User: The target is a bacterial DUF1499 domain-containing protein.

Target sequence: MSLFSCAGKRPSDLGVENGRLAACPSSPNCVSSEADDRIHGVPAFRLTTEPNRAWAAARQAVLDLPRTELVVDEPGYLHAECRSALMGFVDDLELHLRPDESRIEVRSASRLGYGDLGVNRRRVEGLRTNLRKLGRVE

Starting minibinder: NEELTEEEFEENPSAFMEQAKKLMSMISAGESFEEIVKEARKIPAEGLRELYQATGNEKLEEVALAAQ

This is the structural model for those sequences.
Amino acid sequence: MSLFSCAGKRPSDLGVENGRLAACPSSPNCVSSEADDRIHGVPAFRLTTEPNRAWAAARQAVLDLPRTELVVDEPGYLHAECRSALMGFVDDLELHLRPDESRIEVRSASRLGYGDLGVNRRRVEGLRTNLRKLGRVE
Amino acid sequence: NEELTEEEFEENPSAFMEQAKKLMSMISAGESFEEIVKEARKIPAEGLRELYQATGNEKLEEVALAAQ
Repeated sequence: MSLFSCAGKRPSDLGVENGRLAACPSSPNCVSSEADDRIHGVPAFRLTTEPNRAWAAARQAVLDLPRTELVVDEPGYLHAECRSALMGFVDDLELHLRPDESRIEVRSASRLGYGDLGVNRRRVEGLRTNLRKLGRVE
Repeated sequence: NEELTEEEFEENPSAFMEQAKKLMSMISAGESFEEIVKEARKIPAEGLRELYQATGNEKLEEVALAAQ
């Protein structure tokens, strides 16, 4: 009885390309602030403080998520892996700061499977609620 | 109380697997939706999500939503 084979392979196409995060695939286990459709779309984090202050808070909020590790940690961009508790599924969470537009773009997507019962959307909305409570975003 | 917390399942993966196997067996056997949902409520929501994600079973998606 092994639950450890559900991690999947780290995608090679994540990151910022031409100023944008990767598009979501057709599966509903992906949310993105850069998607326009109701299945994948979430609002970006609209900042209410200086961008670097909001970024530092957002980075810390990601680190405080359960079973979450940073893979890429650059000024204004991060990629984190969020591991599920039981079977070790990995979701890829990305934040991208747009300081001139006072927002942080976000993408959260599962590597494996088709549906996620809303876990990626709940992760993003949980981050929003945390950052709103800290006075960093709307 | 047969409801286990997420922490208790993390500390005992065999308990999760036993409950997951029972649930999947009930689905395969065509037991009533009500009975399957009752059994599913013994598994934390995170576990049901992971089981759905691992199996792709469409009945389990419906069951997991109803168990919430």

Reply: Every structure and effect on binding here is computed, not measured, and reflects how a prediction model judges the interface.

User: The first step swaps the binder's phenylalanine 16 to histidine, glutamate 46 to methionine and leucine 65 to glutamate. What happens?

Reply: The variant is predicted to bind worse, so the starting design stays. Binder Phe16 originally rests against target Leu86 and Met87, and binder Leu65 against target Leu117. No reliable pose emerges, but polar replacements probably suit these greasy partners poorly.

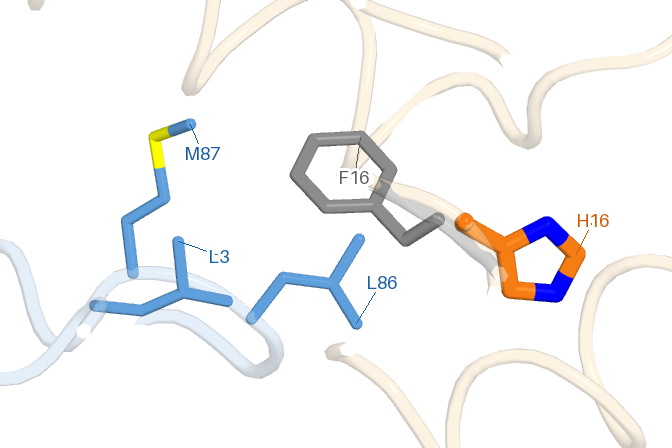
Phenylalanine 16 to histidine, overlaid on the earlier pose, with the old side chain gray, the new orange, and target Leu86 and Met87 blue. The close-ups each come from a single predicted structure, whose polar contacts are dashed; the text follows the consensus of the predictions, so the two can differ.

User: What about serine 14 to alanine, alanine 15 to lysine and glutamine 53 to arginine?

Reply: Predicted affinity rises, making this the best design so far. Binder Gln53 touches target Phe89 and hydrogen-bonds to the Leu112 backbone. Arginine keeps Phe89 and trades that bond for a salt bridge to target Asp91, a hydrogen bond to Ser110 and contact with Asp116. It likely drives the gain, since positions 14 and 15 make no lasting contact, though no variant isolates it.

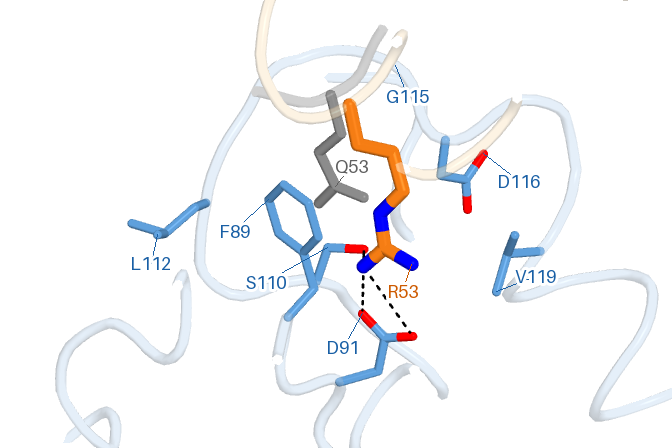
Glutamine 53 to arginine, with target Phe89, Asp91, Ser110 and Asp116.

User: From there, proline 13 to tryptophan, phenylalanine 16 to alanine, glutamate 50 to tyrosine and arginine 53 to leucine?

Reply: The predicted effect is strongly negative, and the binder's placement becomes uncertain. Binder Glu50 normally hydrogen-bonds to target Ser84 and the backbone from Ala85 to Met87. Tyrosine probably cannot reproduce that grip, and leucine cannot form arginine's salt bridge.

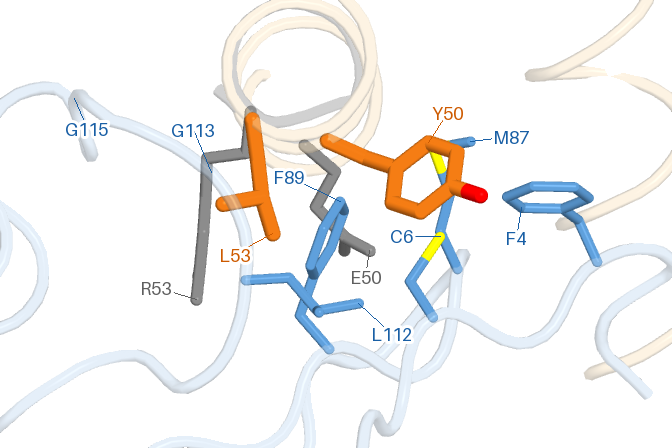
Glutamate 50 to tyrosine and arginine 53 to leucine, overlaid on the earlier pose near target Met87 and Phe89.

User: Glutamate 10 to alanine, phenylalanine 16 to leucine and alanine 54 to leucine?

Reply: Predicted affinity falls sharply, with no dependable pose. Alanine cannot keep binder Glu10's salt bridge to target Arg67, while both leucines alter residues touching target Met87. The swaps' effects cannot be separated here.

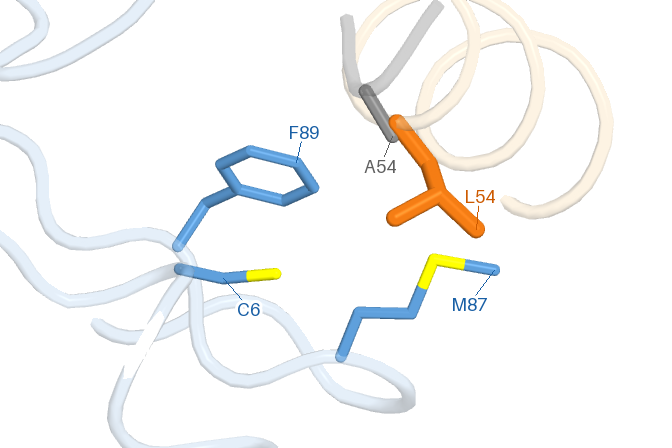
Alanine 54 to leucine, with target Met87 and Phe89.

User: How about glutamate 10 to aspartate, arginine 53 to phenylalanine and alanine 54 to lysine?

Reply: This is predicted to bind far worse. The pose is unresolved, but phenylalanine cannot pair with target Asp91, and lysine may bring a charge against the target's nonpolar Met87 and Phe89.

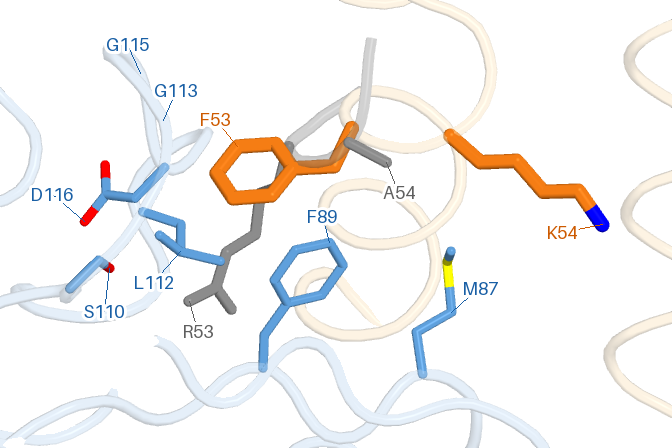
Arginine 53 to phenylalanine and alanine 54 to lysine, near target Met87 and Phe89.

User: Proline 13 to isoleucine, alanine 14 to valine and tyrosine 52 to arginine?

Reply: The predicted effect is negative. Binder Tyr52 lies against target Gly115 and Leu117, whereas arginine keeps only Leu117. The binder also shifts, and its Glu10 loses target Arg67 and Ala85, which may contribute.

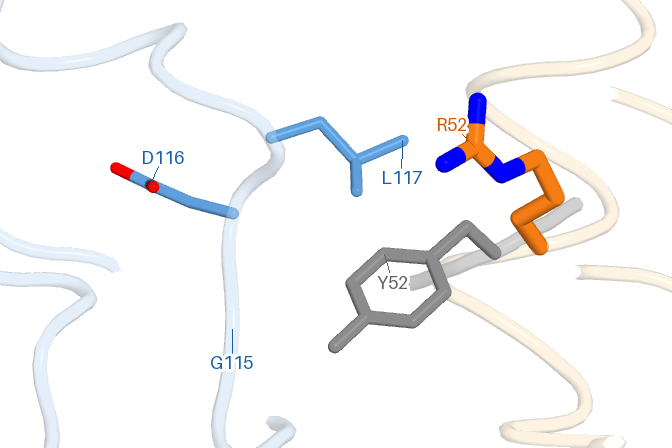
Tyrosine 52 to arginine, with target Gly115 and Leu117.

User: And glutamate 6 to aspartate, phenylalanine 9 to leucine and glutamate 10 to methionine?

Reply: Predicted affinity is essentially unchanged, and the swaps are not kept. Binder Leu9 and Met10 preserve contact with target Leu86 and Ala85, respectively. Binder Asp6 takes over the salt bridge to target Arg67, perhaps compensating for the lost glutamate at 10.

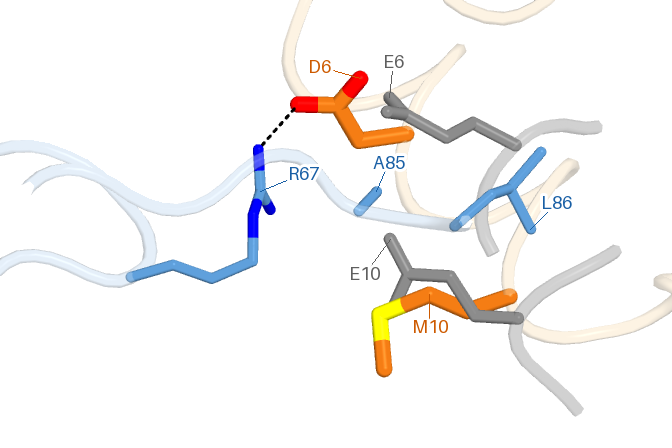
Glutamate 10 to methionine and glutamate 6 to aspartate, near target Arg67 and Ala85.

User: Phenylalanine 9 to leucine, tyrosine 52 to phenylalanine and arginine 53 to glutamate?

Reply: The variant is predicted to bind much worse and cannot be placed reliably. Charge reversal at 53 is the likeliest cause, since glutamate would face the target's acidic Asp91 and Asp116.

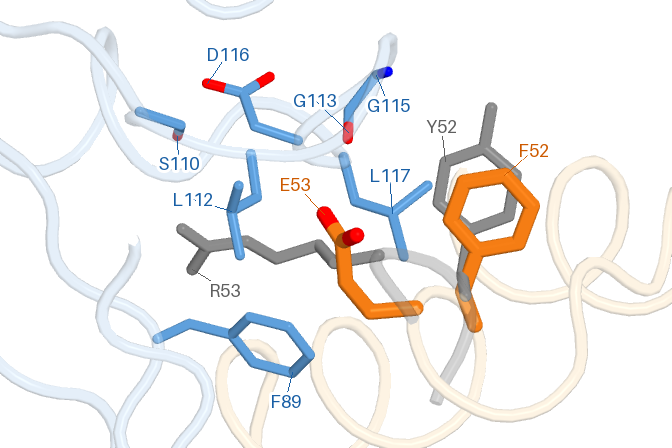
Arginine 53 to glutamate and tyrosine 52 to phenylalanine, with target Phe89, Asp116 and Leu117.

User: What of glutamate 6 to lysine, glutamate 10 to glutamine and tyrosine 52 to tryptophan?

Reply: Predicted affinity falls steeply, leaving no trustworthy pose. Neither binder position 6 nor 10 now offers an acid to target Arg67, and tryptophan may be too bulky against target Gly115.

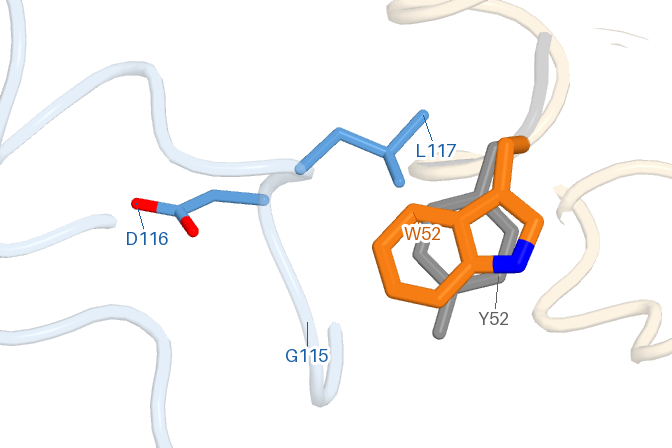
Tyrosine 52 to tryptophan, beside target Gly115 and Leu117.

User: Alanine 14 to glutamate, arginine 49 to lysine and tyrosine 52 to phenylalanine?

Reply: This step has a negative predicted effect. Binder Lys49 keeps target Leu117 and stops packing against Arg122, while remaining near its like charge. Binder Phe52 retains tyrosine's contacts, but binder Leu65 loses target Leu117. These small changes reveal no clear cause.

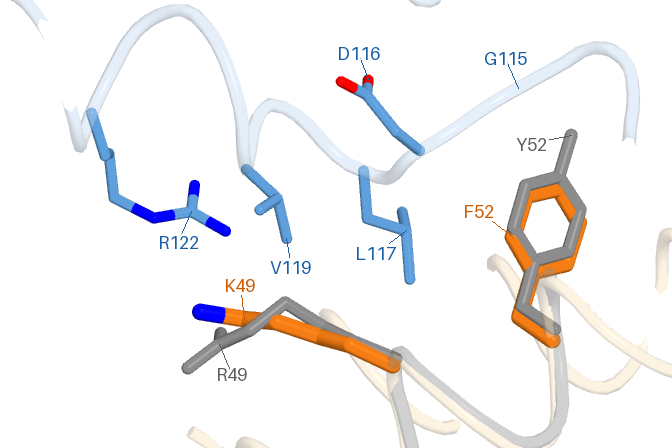
Arginine 49 to lysine and tyrosine 52 to phenylalanine, with target Gly115, Leu117 and Arg122.

User: Glutamate 10 to arginine, arginine 49 to leucine and leucine 65 to lysine?

Reply: It is predicted to bind worse. Binder Leu49 touches target Leu117 and Val119 and removes the like charge near Arg122. However, binder Arg10 forfeits the bridge to target Arg67, and binder Lys65 leaves target Leu117, apparently outweighing any relief.

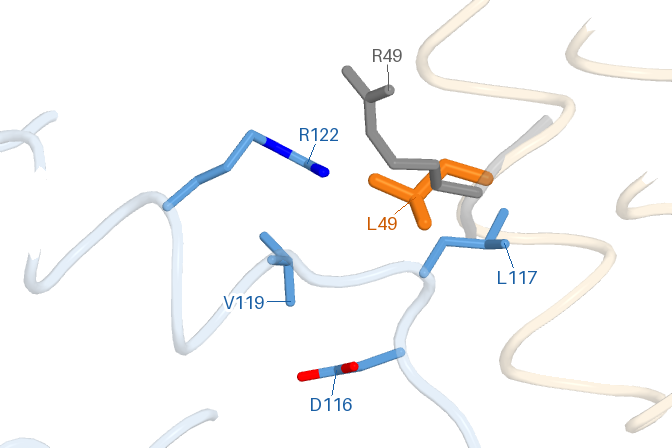
Arginine 49 to leucine, with target Leu117, Val119 and Arg122.

User: How about glutamine 19 to arginine, leucine 48 to tyrosine, alanine 54 to leucine and glutamine 68 to isoleucine?

Reply: Predicted affinity rises, and this becomes the best design so far. Target Leu117 loses binder Leu65 but gains Tyr48, Ala64 and a glancing touch from Ile68. Binder Leu54 offers target Met87 and Phe89 a larger side chain, while binder Arg19 makes no stable contact. Better nonpolar packing plausibly explains the shared gain.

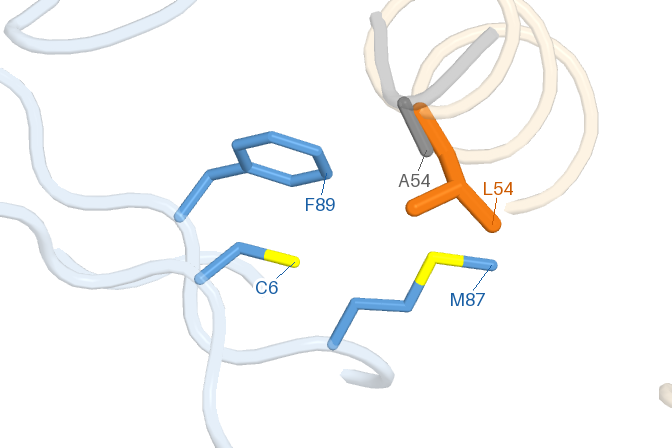
Alanine 54 to leucine, beside target Cys6, Met87 and Phe89.

User: On that design, phenylalanine 16 to asparagine, arginine 49 to lysine and glutamate 50 to aspartate?

Reply: The predicted effect is strongly negative, with no settled pose. Aspartate may be too short for glutamate's hydrogen bonds around target Ser84, and asparagine offers target Leu86 little nonpolar surface.

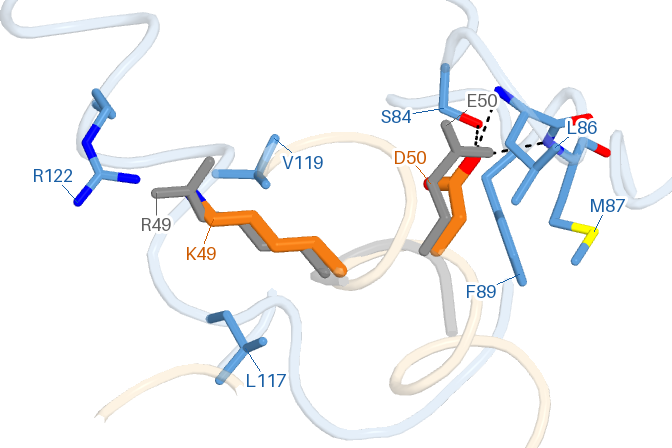
Glutamate 50 to aspartate and arginine 49 to lysine, with target Ser84, Leu86 and Leu117.

User: Glutamate 3 to proline, phenylalanine 16 to leucine and glutamate 18 to proline?

Reply: This is predicted to bind better, so all three swaps carry forward. Binder Leu16 keeps target Leu86 but releases Met87. The binder's Phe9 and Pro13 gain contact with target Ala85, and Phe9 with Leu86 too. Neither new proline touches the target steadily; they and the smaller leucine may help neighbouring residues settle.

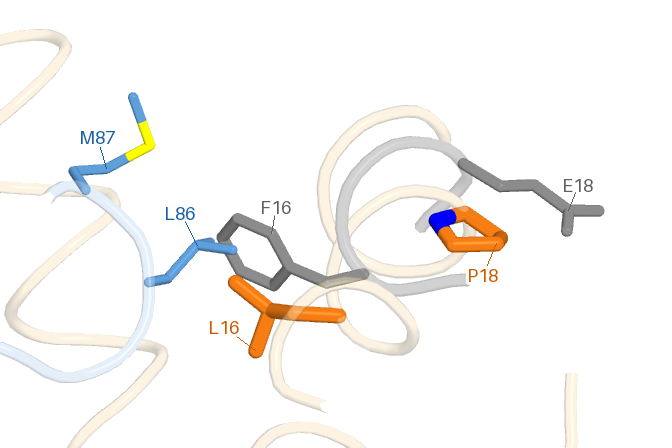
Phenylalanine 16 to leucine and glutamate 18 to proline, with target Leu86 and Met87.

User: Then proline 13 to lysine, alanine 14 to glycine and arginine 49 to isoleucine?

Reply: Predicted affinity falls sharply. Binder Pro13 sits against target Ala85 and Leu86, whereas lysine only grazes the surface. Binder Ile49 still touches target Leu117 but loses arginine's hydrogen bond to that backbone, plus contact with Val119 and Arg122. The salt bridge to target Arg67 also disappears, and glycine may loosen the binder's helix.

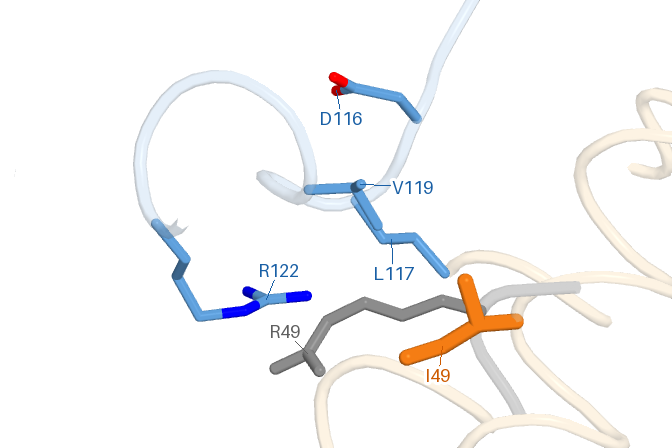
Arginine 49 to isoleucine, with target Leu117, Val119 and Arg122.

User: Proline 13 to serine, arginine 49 to tryptophan, glutamate 50 to aspartate and arginine 53 to tyrosine?

Reply: The variant is predicted to bind far worse and finds no convincing pose. Binder Arg49, Glu50 and Arg53 all hydrogen-bond to the target, so replacing them together probably dismantles that network.

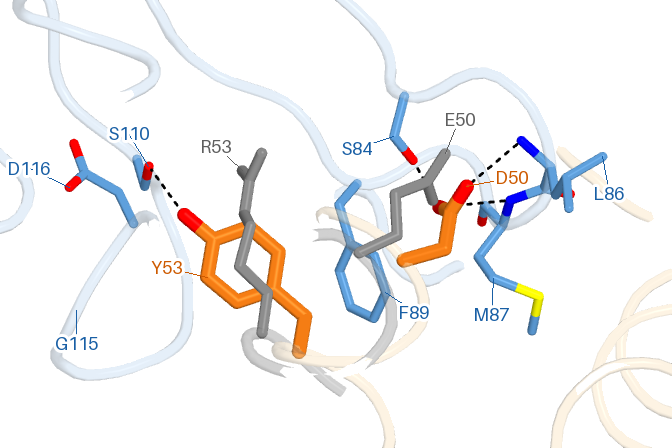
Arginine 53 to tyrosine and glutamate 50 to aspartate, near target Ser84, Phe89 and Ser110.

User: What about arginine 49 to methionine, arginine 53 to tryptophan and alanine 64 to phenylalanine?

Reply: The predicted effect is very negative. The new contacts are uncertain, but tryptophan cannot supply the salt bridge to target Asp91, and phenylalanine may crowd target Leu117 where alanine fits.

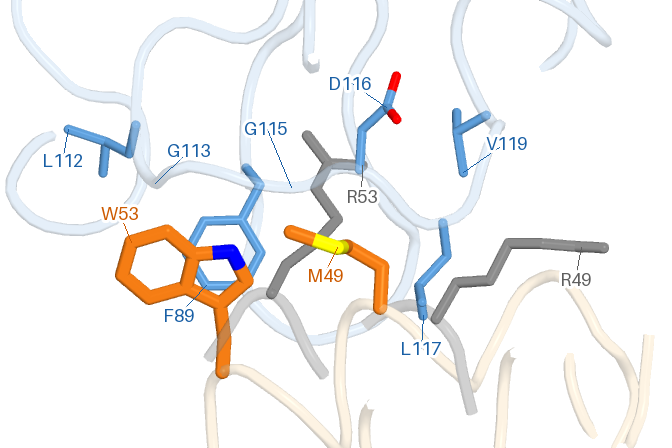
Arginine 49 to methionine and arginine 53 to tryptophan, with target Phe89, Asp116 and Leu117.

User: Phenylalanine 9 to leucine, tyrosine 48 to valine, arginine 53 to glutamate and leucine 65 to lysine?

Reply: Predicted affinity falls a long way, without a credible pose. Glutamate probably repels target Asp91, while smaller side chains at 9 and 48 may cover target Leu86 and Leu117 less well.

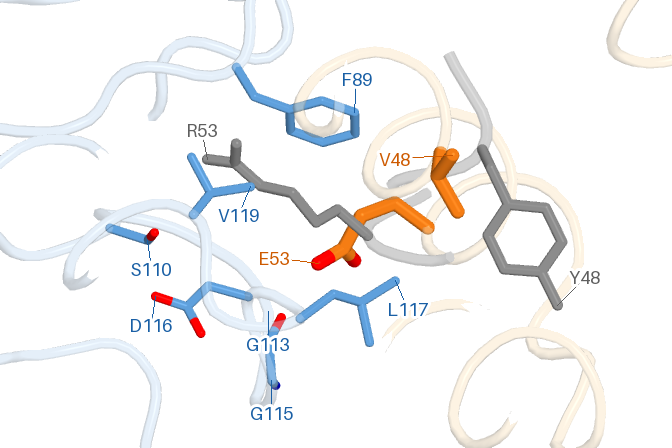
Arginine 53 to glutamate and tyrosine 48 to valine, near target Phe89, Asp116 and Leu117.

User: Arginine 53 to glutamate, leucine 54 to aspartate and isoleucine 68 to serine?

Reply: This is predicted to bind much worse, and its placement is unclear. Both acids seem mismatched: one would face target Asp91, and the other replaces leucine against the target's greasy Met87 and Phe89.

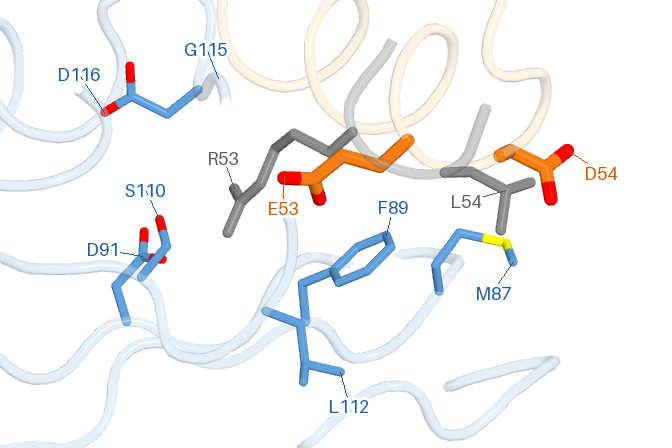
Arginine 53 to glutamate and leucine 54 to aspartate, with target Met87, Phe89 and Asp91.

User: Which design comes out best?

Reply: The one combining the second, twelfth and fourteenth steps, which is predicted to bind far better than the start.

Final sequence: NEPLTEEEFEENPAKLMPRAKKLMSMISAGESFEEIVKEARKIPAEGYRELYRLTGNEKLEEVALAAI

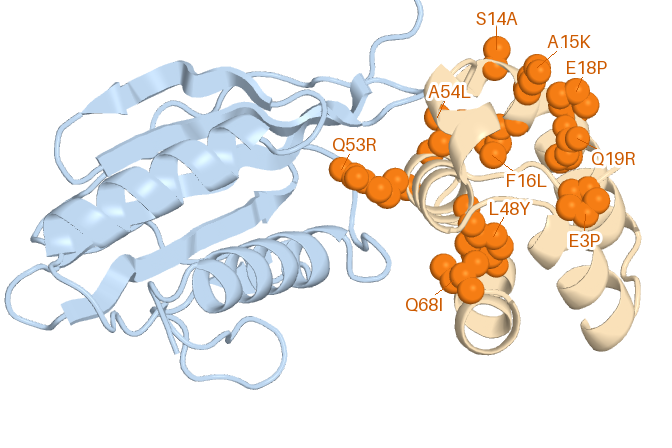
The final complex, target pale blue and binder pale orange, with side chains that differ from the start as orange spheres.

User: What does this target want from a binder?

Reply: The predictions favor a central helix with Arg53 reaching target Asp91 and Ser110, Glu50 gripping target Ser84 and the following backbone, and Arg49 bonding to the backbone of target Leu117. Around these, they favor nonpolar packing: binder Tyr48, Tyr52 and a small Ala64 around target Leu117, binder Leu54 against target Met87 and Phe89, and binder Phe9, Pro13 and Leu16 around target Leu86. An acid at binder position 10, or possibly 6, suits target Arg67.

They disfavor replacing the binder's Arg49, Glu50, Tyr52 or Arg53, putting a charge at 54, or making 16 polar. Those swaps all come with others, so each individual preference remains an inference.